# Side-chain chemistry of a minibinder against a DUF1579 protein

A surface of aromatic and aliphatic side chains interspersed with carboxylates poses a twofold problem: a binder must cover the nonpolar groups while leaving the polar ones with partners or water. Here that surface belonged to a DUF1579 domain-containing protein from Kineococcus, and the binder was a helical protein of 70 residues. All structures and outcomes were computed, and none was tested experimentally.

Target sequence: MTSFADRAGTWAGQNSFRLLATDEPRPAPASAVLGVQGPLTTLAYAWEHPTDGDQAGSLTVGPGPDDGSAVALWGDSWHQAPEAKVLTGHRDGASVTVGYDYAPGQWRWEITLTATDDGLELRMDNVPLEGDEERYAAMAARLHRT

Starting binder: GVPRPMQRLIYEVLRSDDLDEIASYEAVFSPIQKTFFRKARAKVLADPNYELTEYELEVLASLIRAARAR

Co-folded model of the target and the binder:
């Protein structure tokens, strides 16, 4: 199953970054190159941190062992650098969402790549697993083909 | 602003040479919060006169309070 085959190429737009849910999102330029190699989707992306400047990351995602599941390798020059992370998740229509529980039972980090009608969206969410806390997007990049 | 006792605790945590203690704090931080914490620690360790900004103090206070409430 391919969900990103028609999205290969170069992309540019804006990312909104915030460290805490209560911070105002900081918009800045972002770009990406999306590739498709067999069952794998690769995304090499760039974003701008408000004070630390230009940053880059990589997400490679493919099908997991179960129907509809996904597995990914993620690395970013800023987020928990220099650690790479194996993520797991699922595909749902035009989206793939992968993540890991960074505080087991309490908190999960999720990365969602979505093929929108005329674009590409990359989001990174802080996701509570219990209690009354609300999820928020720490990064949300909306990209158009270049 | 961040109260002085909390400011002193923040510097004490960031300067700690107990790596198990540092790991215990990081265990509840998101990837983005880990980087913020690590960069603040690196600055404080590299320069004994480094003064955290008000924003850095506010964020670190929030992170440390959450970790200690565990």
């Amino acid at each position: 199953m391919t969900s990103f085959a028609d999205r290969a190429g170069t992309w540019a737009g804006q990312n909104s970054f915030r460290l805490l849910a209560t911070d105002e999102p900081r918009p800045a330029p972002a770009s990406a190159v999306l590739g498709v190699q067999g069952p794998l989707t690769t995304l090499a992306y760039a974003w701008e941190h408000p004070t630390d400047g230009d940053q880059a990351g990589s997400l490679t995602v493919g099908p997991g062992p179960d129907d509809g599941s996904a597995v990914a390798l993620w690395g970013d020059s800023w987020h928990q650098a220099p650690e790479a992370k194996v993520l797991t998740g699922h595909r749902d229509g035009a989206s793939v969402t992968v993540g890991y529980d960074y505080a087991p039972g309490q908190w999960r980090w999720e990365i969602t790549l979505t093929a929108t009608d005329d674009g590409l969206e990359l989001r990174m969410d802080n996701v509570p697993l219990e209690g009354d806390e609300e999820r928020y997007a720490a990064m949300a990049a909306r990209l158009h083909r270049t | 602003g961040v109260p002085r006792p909390m400011q002193r605790l923040i510097y004490e945590v960031l300067r700690s040479d107990d790596l198990d203690e540092i790991a215990s704090y990081e265990a509840v931080f998101s990837p983005i919060q880990k980087t913020f914490f690590r960069k603040a620690r690196a600055k404080v360790l590299a320069d004994p006169n480094y003064e955290l900004t008000e924003y850095e103090l506010e964020v670190l206070a929030s992170l440390i309070r959450a970790a200690r409430a565990r």

In the starting model, the binder's helix 3 and the loop before it lay against the target's aromatic residues, while helix 4 reached target Leu19 and Asp23. This design served as the first lead.

## 1. K34I

Once K34I was made, the predicted interaction was undermined. Binder Lys34, in helix 3, had only grazed target Gln80 and Tyr100, yet the variant could not be placed reliably on the target. Such light contacts did not explain the loss.

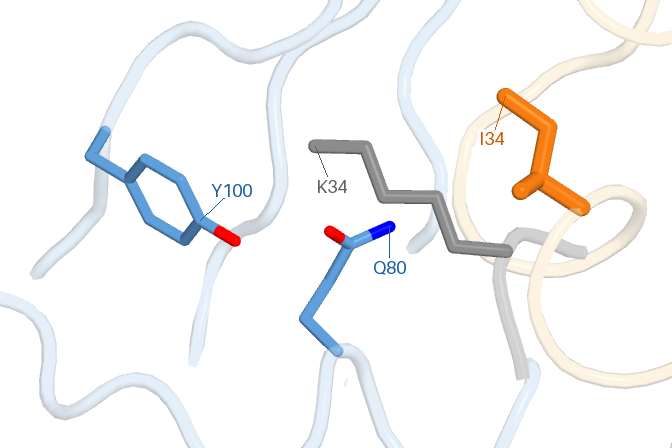
K34I near target Gln80 and Tyr100, with the old side chain gray, the new one orange and target residues blue. The close-ups each come from a single predicted structure, whose polar contacts are dashed; a bond that most other predictions lack is treated as absent in the text.

## 2. F29I+P31L

Applied to the current lead, F29I+P31L was predicted to be detrimental to binding. Binder Phe29 had merely brushed target Tyr102, but binder Pro31 had nestled among target residues including Trp74, His79, Tyr100 and Trp109, with a backbone hydrogen bond to Gln80. No dependable complex emerged. Leucine may have fitted that niche poorly, though neither mutation was isolated.

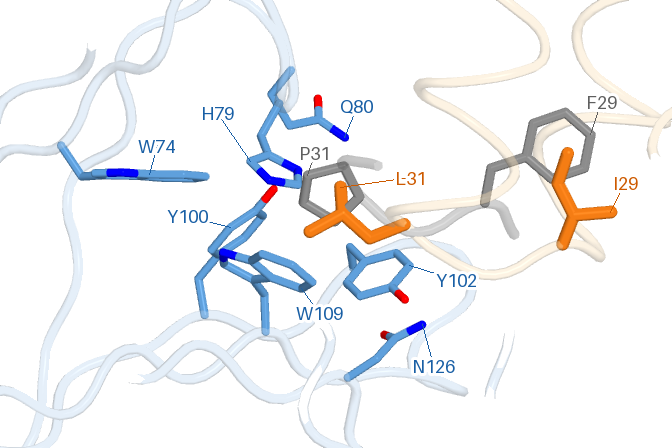
F29I+P31L with target Trp74, His79, Gln80, Tyr100, Tyr102 and Trp109.

## 3. S30L+R38H

Of the current lead and the S30L+R38H variant, the better predicted binder was the lead, by far. The binder's loop residue Ser30 had rested against target Tyr102 and Trp109, and its Arg38 had formed a salt bridge with target Glu83. The variant's placement was uncertain; leucine's bulk or the shorter, mostly neutral histidine could have been responsible.

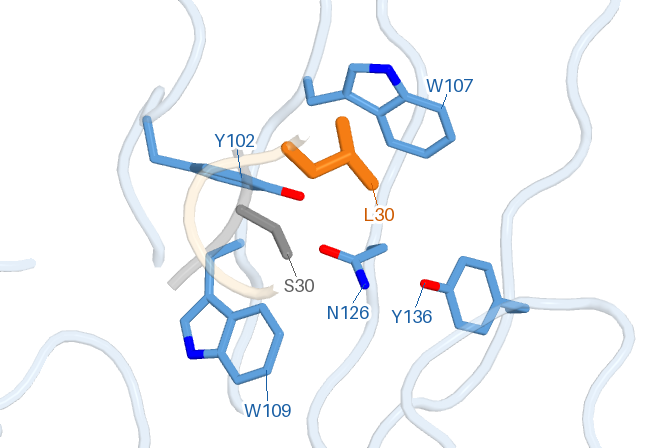
S30L with target Tyr102, Trp107 and Trp109.

## 4. S30Y+K34R

S30Y+K34R versus the current lead gave a large predicted advantage to the lead. No clear binding mode was found. Arginine preserved the charge at binder position 34, so crowding of target Tyr102 and Trp109 by the new tyrosine seemed the likelier cause.

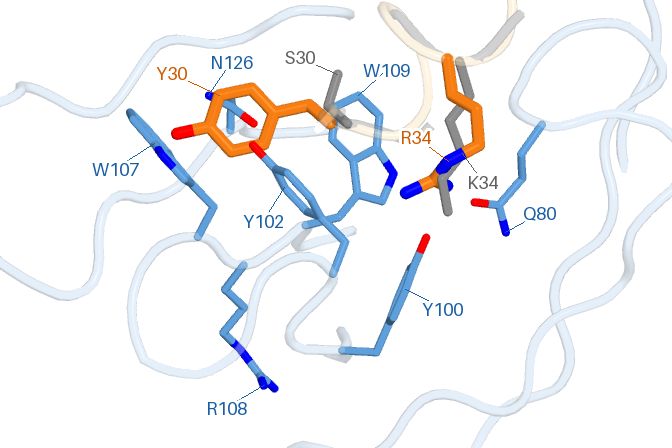
S30Y+K34R laid onto the earlier pose, with target Gln80, Tyr100, Tyr102 and Trp109.

## 5. F29R

In short, F29R likely meant worse binding. The binder's loop phenylalanine had made only glancing contact with target Tyr102, but the arginine variant lacked a settled orientation. A positive charge may have been unwelcome at this edge.

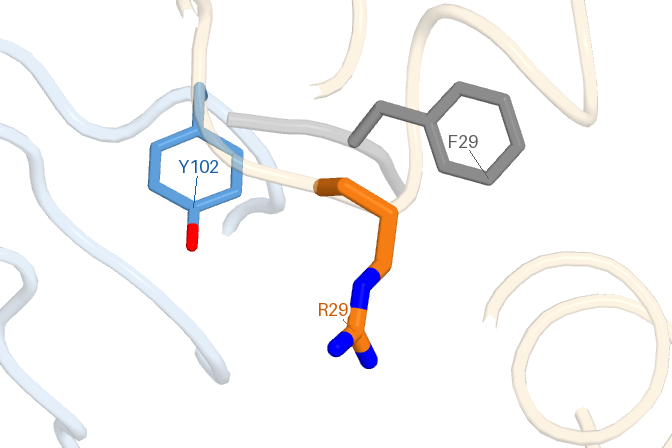
F29R laid onto the earlier pose, beside target Tyr102.

## 6. R38N+K39F

With R38N+K39F in place, the modelled interaction was severely undermined. In helix 3, binder Arg38 had paired with target Glu83, while binder Lys39 had paired with target Asp52 and leaned on target Trp78. Neither neutral replacement could form a salt bridge, which may explain why no credible complex formed.

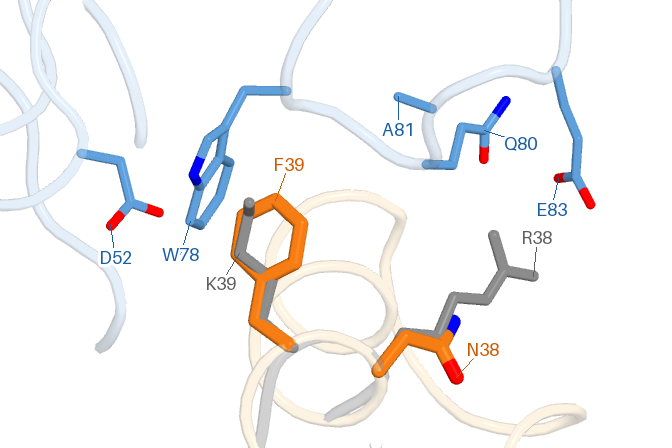
R38N+K39F laid onto the earlier pose, with target Asp52, Trp78 and Glu83.

## 7. T35V+K39R

T35V+K39R was predicted to be highly detrimental to binding. Binder Thr35, in helix 3, had hydrogen-bonded to the backbone of target Trp78 and Gln80; the variant had no reliable placement. Valine matches threonine's shape but lacks its hydroxyl, a plausible cause, although the bulkier arginine could also have contributed.

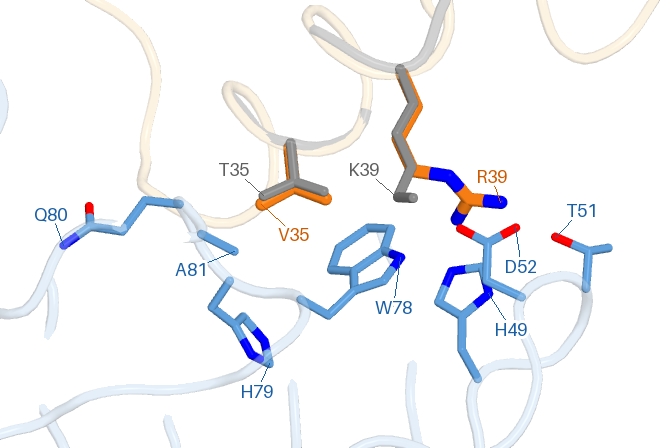
T35V+K39R laid onto the earlier pose, with target Asp52, Trp78 and Gln80.

## 8. S30W+F36M

Between the current lead and S30W+F36M, the lead was much the better predicted binder. Tryptophan put a large ring where binder Ser30 had met target Tyr102 and Trp109, and methionine replaced binder Phe36, which had touched target Leu19. The complex was left unresolved, possibly through crowding at position 30.

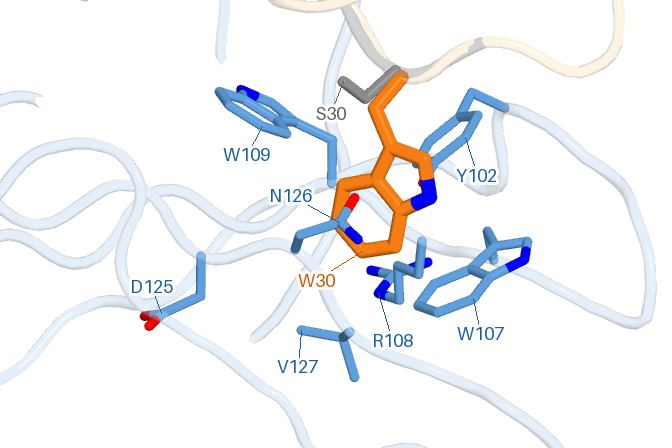
S30W laid onto the earlier pose, with target Tyr102, Trp107, Trp109 and Asn126.

## 9. S30V

S30V versus the current lead left the predicted advantage with the lead. Changing binder Ser30 alone was enough to make the pose uncertain. The space beside target Tyr102 and Trp109 apparently suited serine's small size, its polarity, or both.

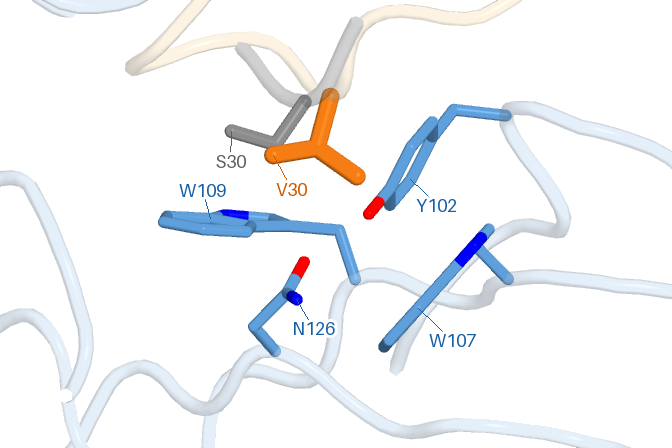
S30V laid onto the earlier pose, with target Tyr102 and Trp109.

## 10. Q33Y+Y55G

For Q33Y+Y55G, the forecast was much worse binding. Binder Gln33 had only skimmed target Leu19, Leu20 and Tyr136, whereas binder Tyr55 had contacted target Leu19 and hydrogen-bonded to target Asp23. No trustworthy arrangement remained. Glycine removed that side chain and may have loosened helix 4, but the two effects were not separated.

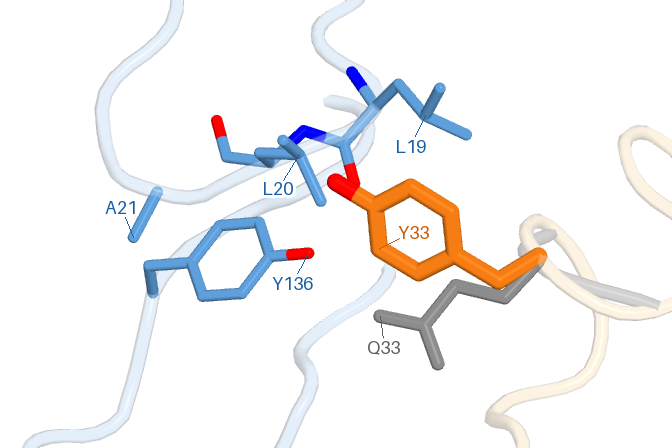
Q33Y laid onto the earlier pose, with target Leu19, Leu20 and Tyr136.

## 11. F29M

Once F29M was made, the predicted interaction was strengthened, and the variant became the current lead. Binder Met29 touched target Tyr102 as lightly as phenylalanine had, so the contacts did not explain the gain. A flexible, uncharged side chain may have suited the loop.

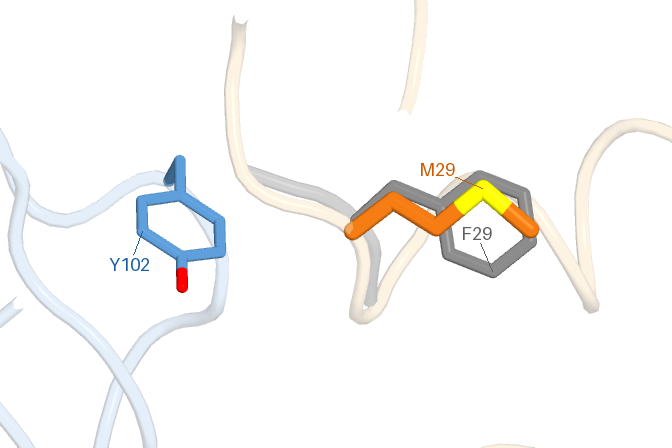
F29M beside target Tyr102.

## 12. S30M+Q33M

Applied to the new lead, S30M+Q33M was predicted to harm binding greatly. The variant could not be positioned with confidence. Enlarging binder Ser30 against target Tyr102 and Trp109 was again suspect, though removing the binder's Gln33 amide near target Tyr136 may also have mattered.

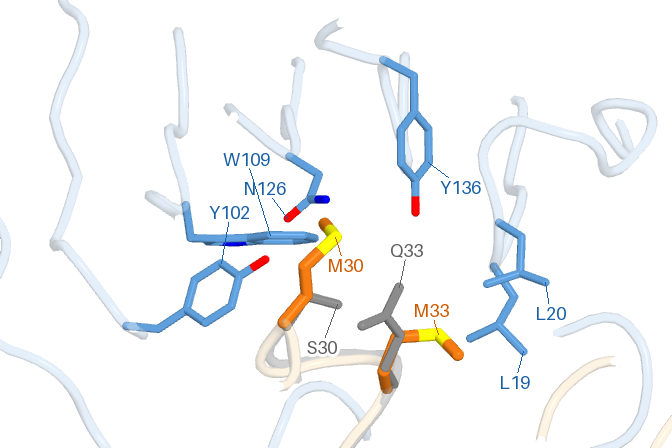
S30M+Q33M laid onto the earlier pose, with target Leu19, Tyr102, Trp109 and Tyr136.

## 13. P31V+R38F

Of P31V+R38F and the current lead, the lead was expected to bind far better. The binder gave up both the proline ring seated among the target's aromatics and the charge that paired with target Glu83. Either loss could have left the complex ill defined.

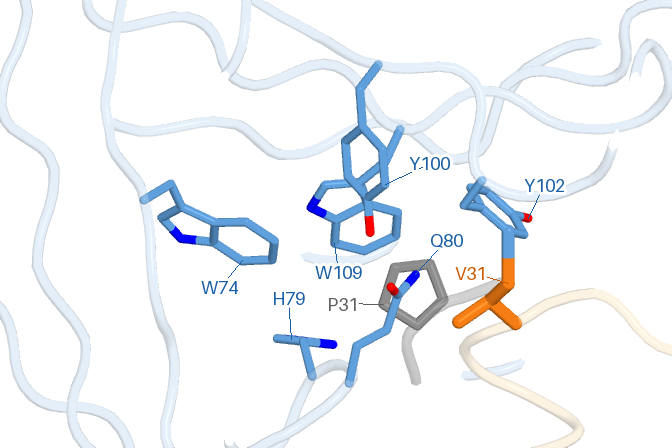
P31V with target Trp74, His79, Tyr100 and Trp109.

## 14. S62V+R70N

S62V+R70N versus the current lead gave the predicted advantage to the variant, and both mutations were carried forward. Neither original residue had held a steady target contact. Binder Val62, in helix 4, now made nonpolar contact with target Leu20, and the binder's terminal Asn70 hydrogen-bonded to target Gln106. Either could have helped.

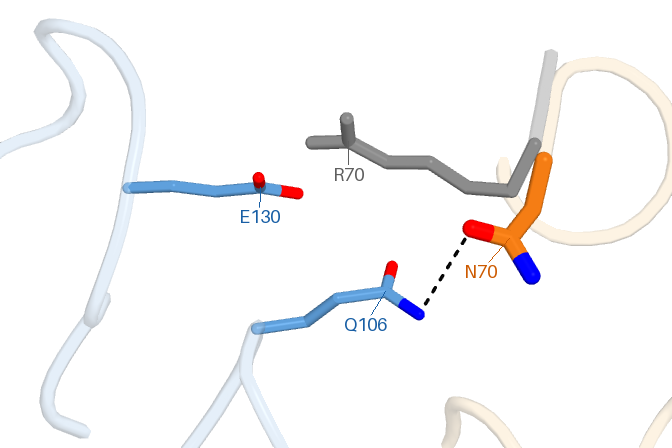
R70N with target Gln106 and Glu130.

## 15. M29K+N70T

In brief, M29K+N70T was expected to bind far worse. Binder Lys29 gained a salt bridge to target Glu133 and a backbone hydrogen bond with target Trp107, while binder Thr70 lost the link to target Gln106. The pose shifted: binder Ser30 and Pro31 moved against target Trp107, the former leaving target Tyr102 and Trp109, the latter target His79. The new bonds apparently did not repay the disturbed packing.

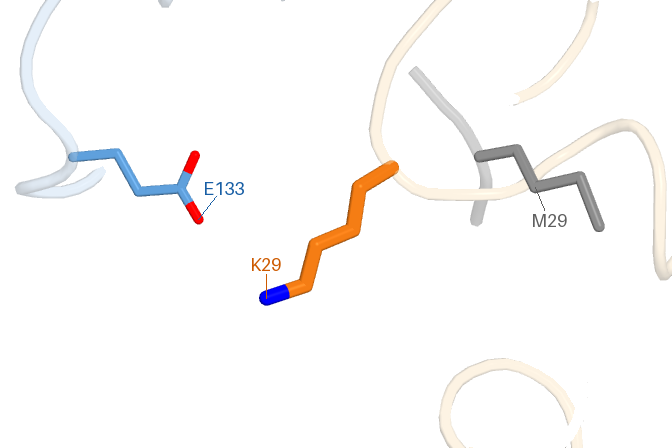
M29K with target Glu133, the old binder laid onto the new pose.

## 16. V28A

After V28A, the modelled interaction was weaker. Binder Val28, in helix 2, had lightly touched target Tyr102, Ala103, Gln106 and Trp107; alanine reached only Tyr102. Even this loose coverage seemed to be useful.

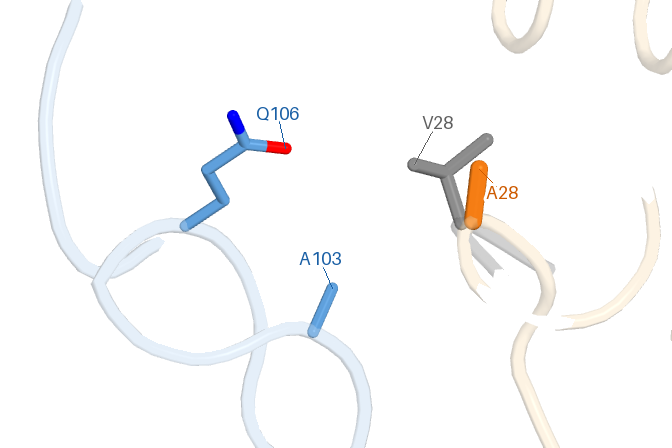
V28A with target Ala103 and Gln106.

## 17. V28M+I32P

V28M+I32P was predicted to be highly beneficial for binding, and the variant became the current lead. The longer binder Met28 settled against target Ala103 and Gln106. Binder Pro32 kept isoleucine's contacts with target Phe17, Leu19, Trp78, His79 and Trp109. Nearby, binder Gln33 gained contact with target Leu19 and a hydrogen bond to target Tyr136, while binder Pro31 left target Tyr102.

Proline is often tolerated in a helix's first turn and may have stiffened the start of helix 3, but its contribution could not be separated from methionine's.

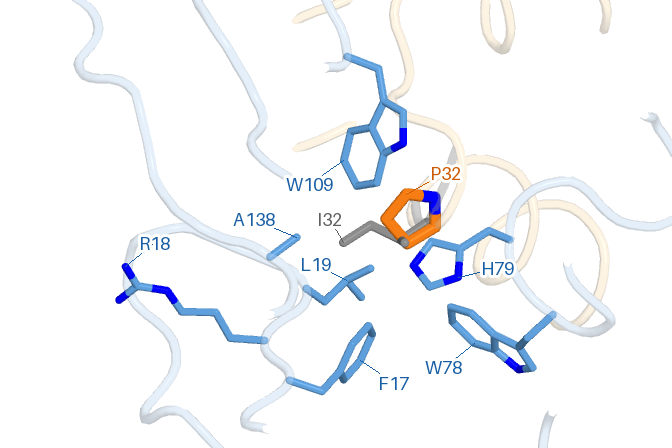
I32P with target Phe17, Leu19, Trp78, His79 and Trp109.

## 18. M28Q+F36P

Of the current lead and M28Q+F36P, the better predicted binder was the lead. Binder Gln28 traded methionine's packing for a hydrogen bond to target Gln106, and binder Pro36 touched target Leu19 and Trp78. Despite some gains elsewhere, binder Pro31, Pro32 and Lys39 lost contact with target His79, Leu19 and Trp78, respectively. A proline deeper in helix 3 may have distorted it, though the lost methionine could also have been responsible.

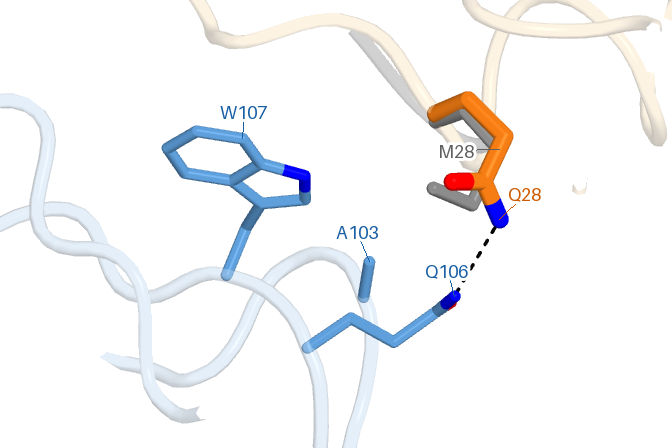
M28Q with target Ala103, Gln106 and Trp107.

## What the predictions favored

The best design came from round 17. It carried V28M+F29M+I32P+S62V+R70N and was predicted to bind far better than the start, with a confidently modelled interface.

Final binder: GVPRPMQRLIYEVLRSDDLDEIASYEAMMSPPQKTFFRKARAKVLADPNYELTEYELEVLAVLIRAARAN

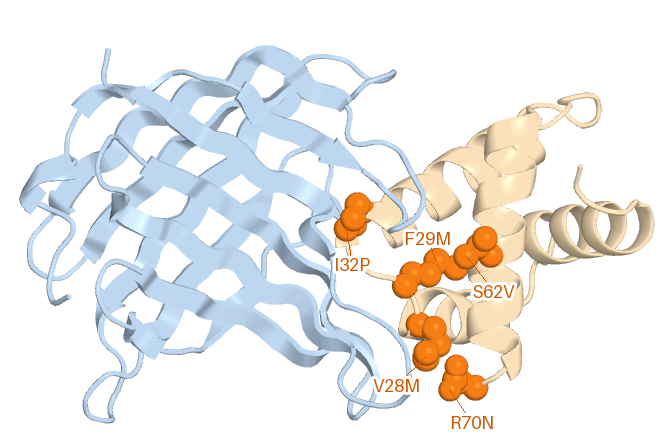
The final complex, with the target pale blue, the binder pale orange and side chains differing from the start as orange spheres.

The predictions favored a compact binder segment, Ser30, Pro31 and Pro32, against the target's aromatic cluster. Polar partners surrounded it: binder Thr35 for the backbone of target Trp78 and Gln80, binder Gln33 and Tyr55 for target Tyr136 and Asp23, and binder Arg38 and Lys39 for target Glu83 and Asp52. Nonpolar side chains completed the interface, with binder Met28 on target Ala103 and Gln106, and binder Phe36, Val59 and Val62 over the patch formed by target Leu19 and Leu20. Methionine was preferred at binder position 29.

Single mutations argued against valine at binder position 30, alanine at 28, arginine at 29 and isoleucine at 34. Paired mutations suggested, less directly, avoiding still larger residues at 30, replacement of Pro31, proline at 36, and removal of the hydroxyls and positive charges that met the target's polar groups.